Designing a minibinder against a flavodoxin family protein

The target is a flavodoxin family protein from Sporomusaceae, or possibly one domain of it: MKIIGLIGSPRQQGNTSHLVNTMLQQAAALGAETKLYQLGQLDIQPCKSCYACNTQENCTLDDDAQSILREIVAADAIVLGTPIYMWQMSGQLKLLVDRMFSFLKPDFSSKLTPGKKVALAVTQGQEAPTVFQAYFDSVGQVLDLLGFGEHRMVTAIGVYEPDDVLQQTDTLEEARALGVWLSQKSDKQSLHQAV

The starting minibinder: GDDDDDEEDDYIAELNEFIEELSEIKEELKKAKNEDAFEILMRLQRITDGFVAVAEYFDEDDEEFEERVEKFWELWSEILKILKEKKEKRR

Predicted complex (target, then binder):
Amino acid sequence: MKIIGLIGSPRQQGNTSHLVNTMLQQAAALGAETKLYQLGQLDIQPCKSCYACNTQENCTLDDDAQSILREIVAADAIVLGTPIYMWQMSGQLKLLVDRMFSFLKPDFSSKLTPGKKVALAVTQGQEAPTVFQAYFDSVGQVLDLLGFGEHRMVTAIGVYEPDDVLQQTDTLEEARALGVWLSQKSDKQSLHQAV
Amino acid sequence: GDDDDDEEDDYIAELNEFIEELSEIKEELKKAKNEDAFEILMRLQRITDGFVAVAEYFDEDDEEFEERVEKFWELWSEILKILKEKKEKRR
Repeated sequence: MKIIGLIGSPRQQGNTSHLVNTMLQQAAALGAETKLYQLGQLDIQPCKSCYACNTQENCTLDDDAQSILREIVAADAIVLGTPIYMWQMSGQLKLLVDRMFSFLKPDFSSKLTPGKKVALAVTQGQEAPTVFQAYFDSVGQVLDLLGFGEHRMVTAIGVYEPDDVLQQTDTLEEARALGVWLSQKSDKQSLHQAV
Repeated sequence: GDDDDDEEDDYIAELNEFIEELSEIKEELKKAKNEDAFEILMRLQRITDGFVAVAEYFDEDDEEFEERVEKFWELWSEILKILKEKKEKRR
């Protein structure tokens, strides 16, 4: 199992990083190979709308995202970590997610192998108003369209200072459960059986 | 004599424009005029970002705002359903 963590936070040791690391550390304890990228430290350009990806296997824009996209294609699962800014994902993560649209072929089929999993690790201070809840549902729907077989999410609410999430025992247990899920073959049963 | 804000009317008009843009994508997909997955998703993302940015200026209790948010996400979901159906037919 190879799992890639992608953190779209400006802070290397903030609440988002703690959630993602909790997932990856649990998966690694179960034998997964893990790798972590701090997107804010990388040169990731916006999509240039060149359409080269319609005839190529991956996006061809020559920046730090290019190799990350290839690694995502090769990985069994990914973790996307983001704080909430303006009720949306971070700008750094959004740049990468836009580049992931290159995983689609013009006929809406996906270049990704079936069964890849994606976990979302979301941190926020104030809980998002109900009217914006549909935005995160839309993110999950886009990931499904891109070819990810399953997605799960953990959200830490009420985190303002670095390390606040470390006091949320239930949130950390949920992140560990997602780490277990990430280390398993594509299996729709893992979290539903626990309920 | 009303204290109505012309800026709110402008923001409502912007929400309506984003809703109309979604309606246009839906009609294009139904007529098979545009089936480039990358182009469709980039348009959807830009429209969604714009809608959410303008929606920030409204209170949750604003009835005209809430009505447009419901319409927006309904159309968004319909478009995604069409895209998923096209993906399944190609398998």

All structures and binding outcomes here are computed predictions, not measurements.

1. Problem: Should mutating the binder's Leu80 to Met and Lys87 to Arg be avoided? Solution: No, the pair boosts predicted binding and enters the working design. Met80 rests against the target's Gln141 and Leu145, as leucine does. Arg87 keeps lysine's contacts with target Phe108 and the Leu145 backbone, while also lying against Leu145 and hydrogen bonding to the Asp144 backbone. Arginine's forked tip suits backbone carbonyls, though neither mutation is tested alone.

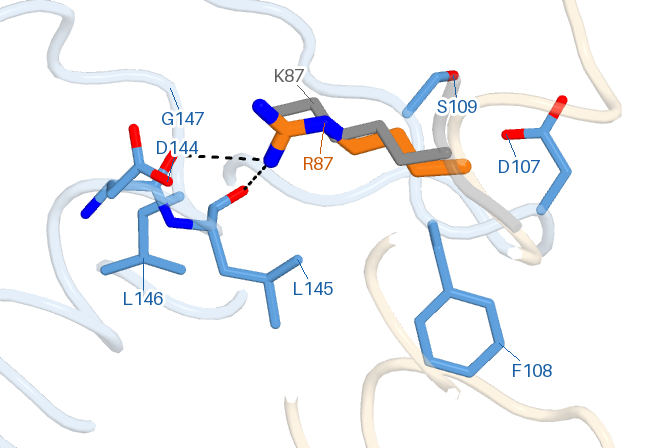
Binder Lys87 to Arg near target Phe108, Asp144 and Leu145, with the old side chain gray, the new one orange and target residues blue. Only one of the repeated predictions is pictured each time, with dashes for its possible hydrogen bonds; the discussion ignores those that don't recur across predictions.

2. Problem: Is the effect of Leu41 to Val with Met42 to Asn on predicted affinity positive, negative, or null? Solution: Negative, so the working design stands. In the binder's second helix, the shorter Val41 still meets target Phe101 and Leu104 but misses Leu145. Polar Asn42 gives up methionine's hold on Phe101 and only grazes Cys47 and Ser49. Thinner hydrophobic contact probably hurts, as may a new closeness between binder Asp49 and the like-charged target Asp98.

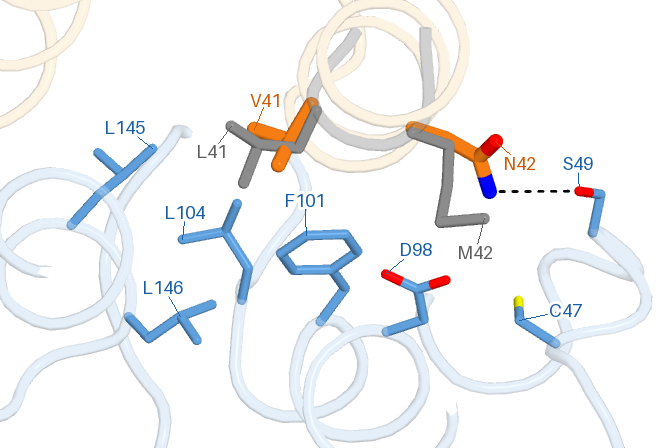
Leu41 to Val and Met42 to Asn, with target Cys47, Phe101, Leu104 and Leu145.

3. Problem: Do Glu35 to Tyr and Leu83 to Phe make this a better binder? Solution: No, a worse one by prediction, and both are dropped. Loop residue 35 hardly reaches the target in either form, and Phe83, in the third helix, meets target Phe108 and Leu145 just as leucine does. Binder Glu60 loses a hydrogen bond to the target's Thr130 backbone, but the contacts offer no clear explanation.

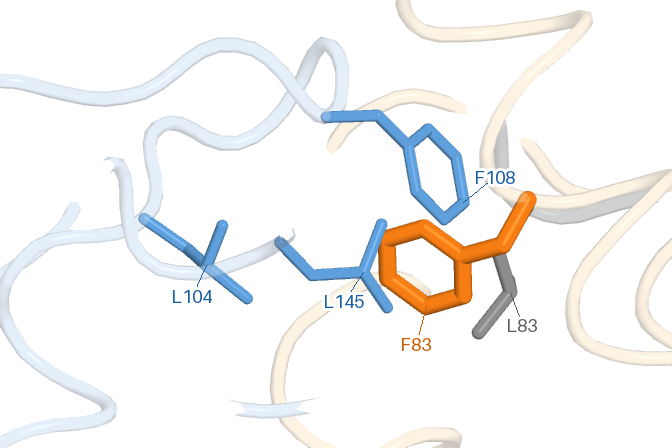
Leu83 to Phe, with target Leu104, Phe108 and Leu145.

4. Problem: Verdict on Leu41 to Ala with Glu66 to Asp? Solution: Predicted to be detrimental, so neither stays. Ala41 keeps target Phe101 but cannot reach Leu104 or Leu145, while binder residue 66 only brushes target Val131 before and after. An underfilled hydrophobic patch is the likelier cause.

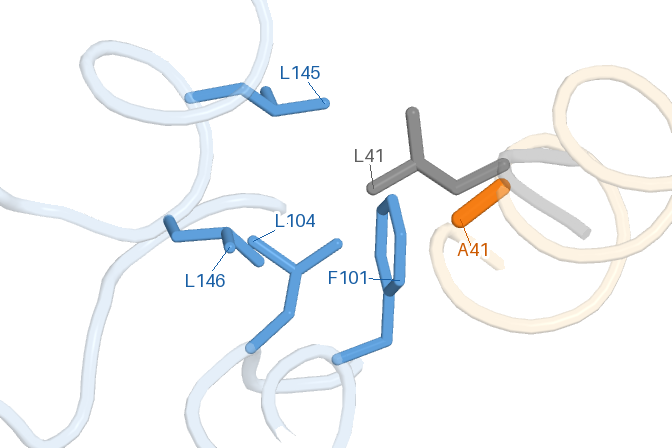
Leu41 to Ala, with target Phe101, Leu104 and Leu145.

5. Problem: Should Asp36 to Asn with Val52 to Leu be avoided? Solution: No, modelled binding improves, and both join the working design. Loop residue Asn36 preserves the hydrogen bond to target Asn54 and trades contact with Tyr51 for Pro106. Leu52, in the second helix, keeps target Gln88 and Phe132 and adds Tyr135. A longer nonpolar side chain plausibly fills this aromatic site better, though the credit belongs to the pair.

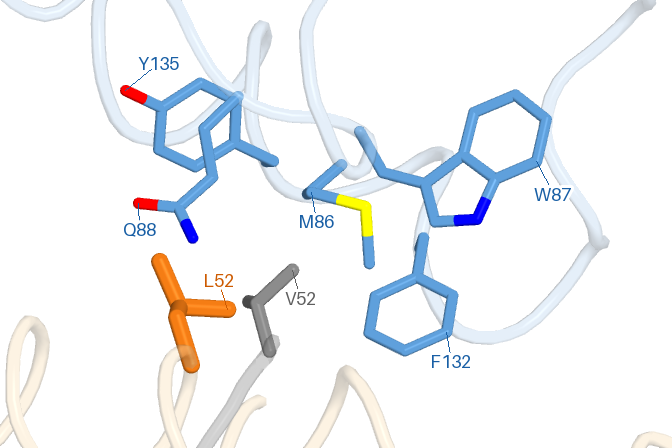
Val52 to Leu, with target Gln88, Phe132 and Tyr135.

6. Problem: Is the computed effect of Leu41 to Lys with Leu52 to Glu positive, negative, or null? Solution: Strongly negative, and the working design keeps both leucines. Lys41 retains target Phe101 but loses Leu104 and Val142. Glu52 retains target Gln88 but loses Phe132 and Tyr135. The binder also shifts position, and its Asn36 lets go of the target. Charges are costly to bury, which probably makes them poor partners for these greasy surfaces.

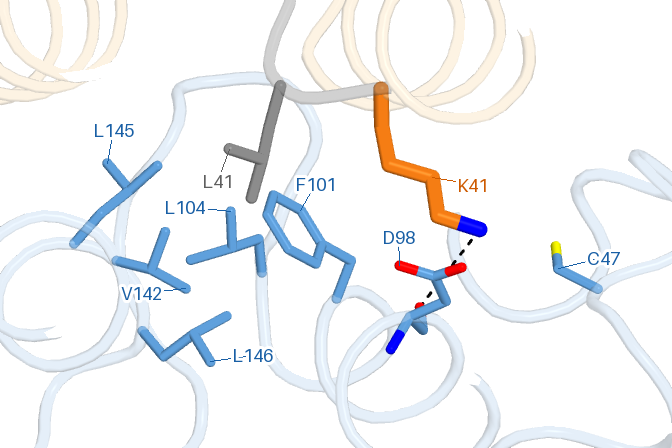
Leu41 to Lys, with target Phe101, Leu104 and Val142.

7. Problem: Do Phe38 to Val and Met42 to Trp improve the binder? Solution: No, its predicted binding is about the same, and neither is kept. Val38 holds target Tyr51 and gains Leu104, but surrenders Cys53, Asn54 and Phe101. The larger Trp42 stays on target Phe101, adds Cys47 and Asp98, and hydrogen bonds to Ser49. Gains may offset losses, or neither change may matter much.

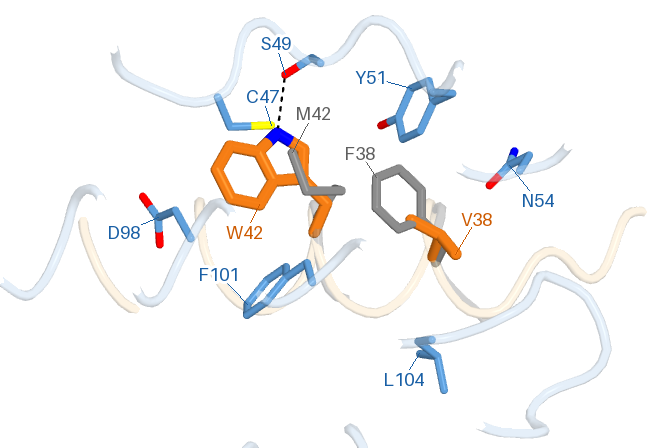
Phe38 to Val and Met42 to Trp, with target Cys47, Ser49, Tyr51 and Phe101.

8. Problem: Verdict on Leu41 to Ile with Gln45 to Arg? Solution: Detrimental in the prediction, so both are discarded. Ile41 stays on target Phe101 and Leu104, swapping Val142 for Leu145. Arg45 leaves glutamine's place against target Phe101 for Cys47 and Asp98, hydrogen bonding to Ser49 and the Asp98 backbone. Meanwhile binder Asn36 loses its contacts, and Leu52 slips off target Phe132. The new polar bonds apparently fail to repay these losses.

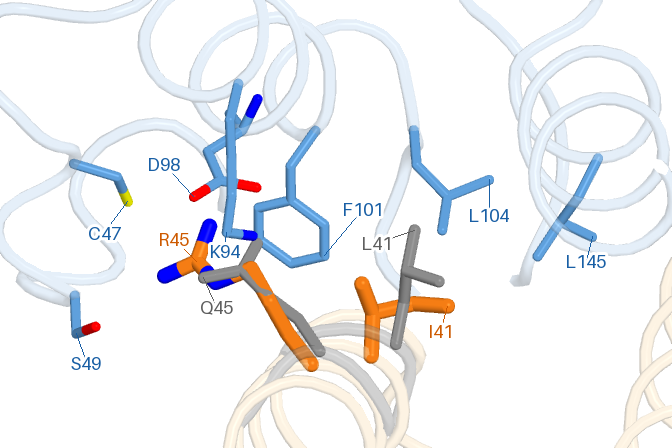
Leu41 to Ile and Gln45 to Arg, with target Ser49, Asp98, Phe101 and Leu104.

9. Problem: Should Glu35 to Ser with Glu88 to Asp be avoided? Solution: Not necessarily; the pair is predicted to be neutral, and the working design is unchanged. Ser35 touches target Phe108 as glutamate does, and binder residue 88 has no lasting contact either way. Binder Arg87 loses its hydrogen bond to the target's Leu145 backbone at little apparent cost.

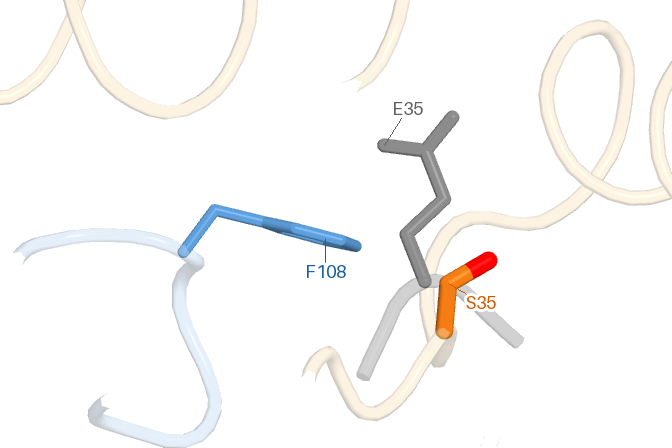
Glu35 to Ser, with target Phe108.

10. Problem: Is the effect of Trp76 to Phe with Leu83 to Met on expected affinity positive, negative, or null? Solution: Positive, and both are carried forward. In the third helix, Phe76 keeps target Ser138 and Val142 but releases Gln141, which now hydrogen bonds to binder Ser77. Met83 keeps target Phe108 and Leu145. Binder Leu29 also reaches target Phe108, and binder Lys84 meets target Asp144. A smaller ring and a flexible methionine may together let the neighbors settle closer.

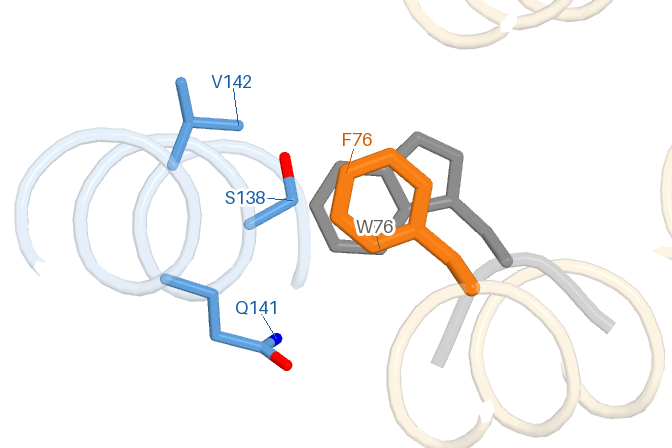
Trp76 to Phe, with target Ser138, Gln141 and Val142.

11. Problem: Do Ala37 to Phe and Leu41 to Phe make a better binder? Solution: No, the prediction is for a far worse one, and both are rejected. Phe41 adds target Phe108, Leu145 and Leu146 to leucine's contacts. Phe37, however, keeps only target Phe108, losing Leu104, Pro106 and alanine's backbone hydrogen bond to Pro106. Binder Asn36 comes away too. The added bulk probably pries this region from the target's loop, so wider contact at one position need not mean a better fit.

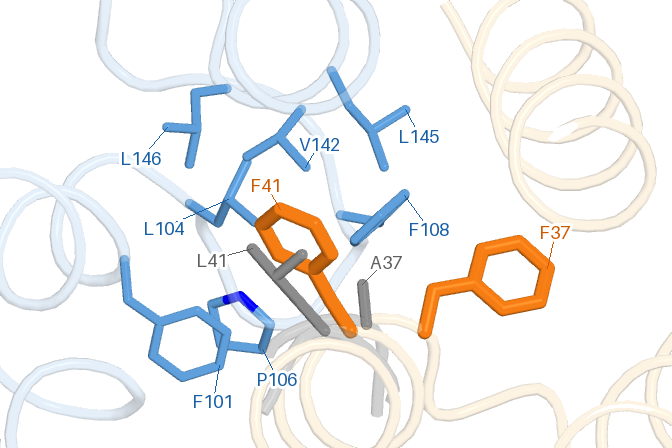
Ala37 to Phe and Leu41 to Phe, with target Phe101, Leu104, Pro106 and Phe108.

12. Problem: Verdict on Glu35 to Ala with Ala37 to Gly? Solution: Neutral by prediction, so neither is adopted. Ala35 still touches target Phe108. Gly37 no longer nestles against target Leu104, Pro106 and Phe108, yet keeps the backbone hydrogen bond to Pro106. This suggests that close backbone approach matters more here than alanine's methyl group.

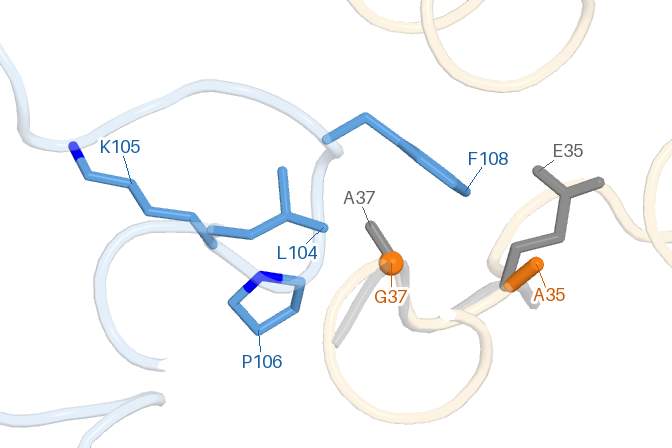
Glu35 to Ala and Ala37 to Gly, with target Leu104, Pro106 and Phe108.

13. Problem: Should Glu35 to Ala with Phe38 to Val be avoided? Solution: Not necessarily; computed binding hardly changes, and the working design stays. Ala35 now merely skims target Pro106 and Phe108. Val38 keeps target Tyr51 and exchanges Cys53, Asn54 and Phe101 for Leu104, Lys105 and Pro106. Since valine is tolerated even without Trp42, binder position 38 seems not to need a ring.

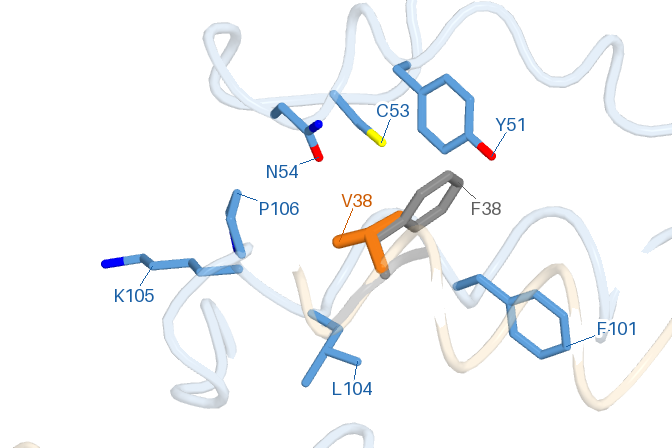
Phe38 to Val, with target Tyr51, Phe101, Leu104 and Pro106.

14. Problem: Is the predicted effect of Glu35 to Ala with Arg91 to Gln positive, negative, or null? Solution: Essentially null, and neither is retained. Ala35 maintains the contact with target Phe108, and the binder's terminal residue forms no stable contact before or after. Neither charge appears important.

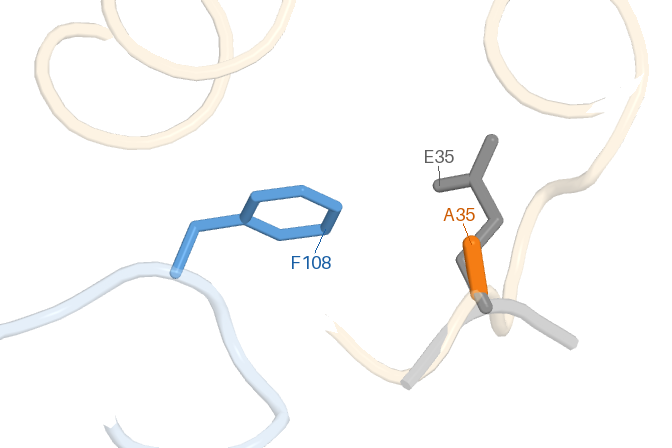
Glu35 to Ala, with target Phe108.

15. Problem: Do Asp61 to Ser and Val69 to Ser make this a better binder? Solution: No, it is predicted to be much the same, so both are left out. Loop residue 61 makes no consistent target contact either way. Ser69, in the third helix, loosens valine's contact with target Val131, which suggests that this contact contributes little.

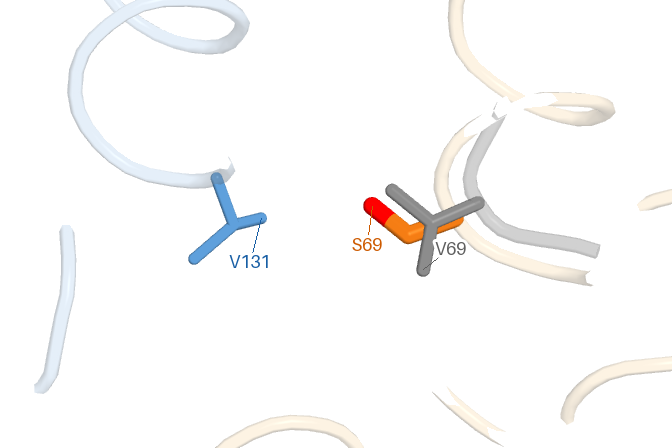
Val69 to Ser, with target Val131.

The best design is candidate 10, which combines Asp36 to Asn, Val52 to Leu, Trp76 to Phe, Leu80 to Met, Leu83 to Met and Lys87 to Arg. It is predicted to bind far better than the starting design, with a confidently modelled interface.

Its sequence: GDDDDDEEDDYIAELNEFIEELSEIKEELKKAKNENAFEILMRLQRITDGFLAVAEYFDEDDEEFEERVEKFWELFSEIMKIMKEKREKRR

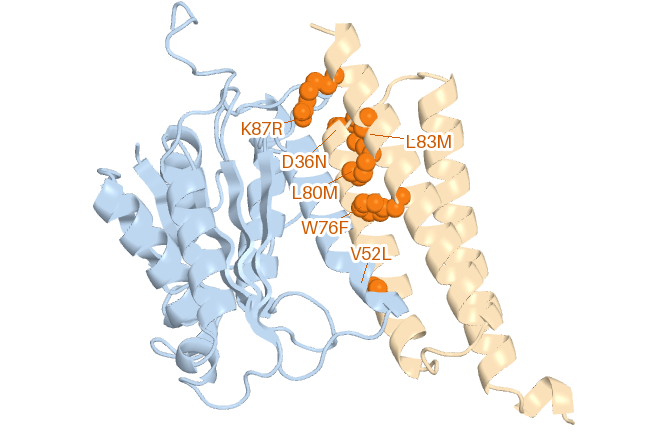
The final complex, with the target pale blue, the binder pale orange and side chains that differ from the start as orange spheres.

What does this target want? The predictions favor well-fitted nonpolar side chains on the binder's second and third helices, although the mutations come in pairs and individual roles are inferred. They favor leucine at 41 against target Phe101, Leu104 and Val142, since every candidate replacing it fares worse, and leucine at 52 against target Phe132 and Tyr135. They also favor Phe76 by target Val142, with Met80 and Met83 over target Leu145.

Around this core, the predictions favor a small residue at binder position 37, bonded to the target's Pro106 backbone, Asn36 beside target Asn54, and Arg87 reaching the target backbone at Asp144 and Leu145. Binder positions 38, 61, 69, 88 and 91 tolerate the changes tried, and 35 accepts small residues. The predictions weigh most heavily against charges at 41 and 52 together, and against bulky rings at 37 and 41 together.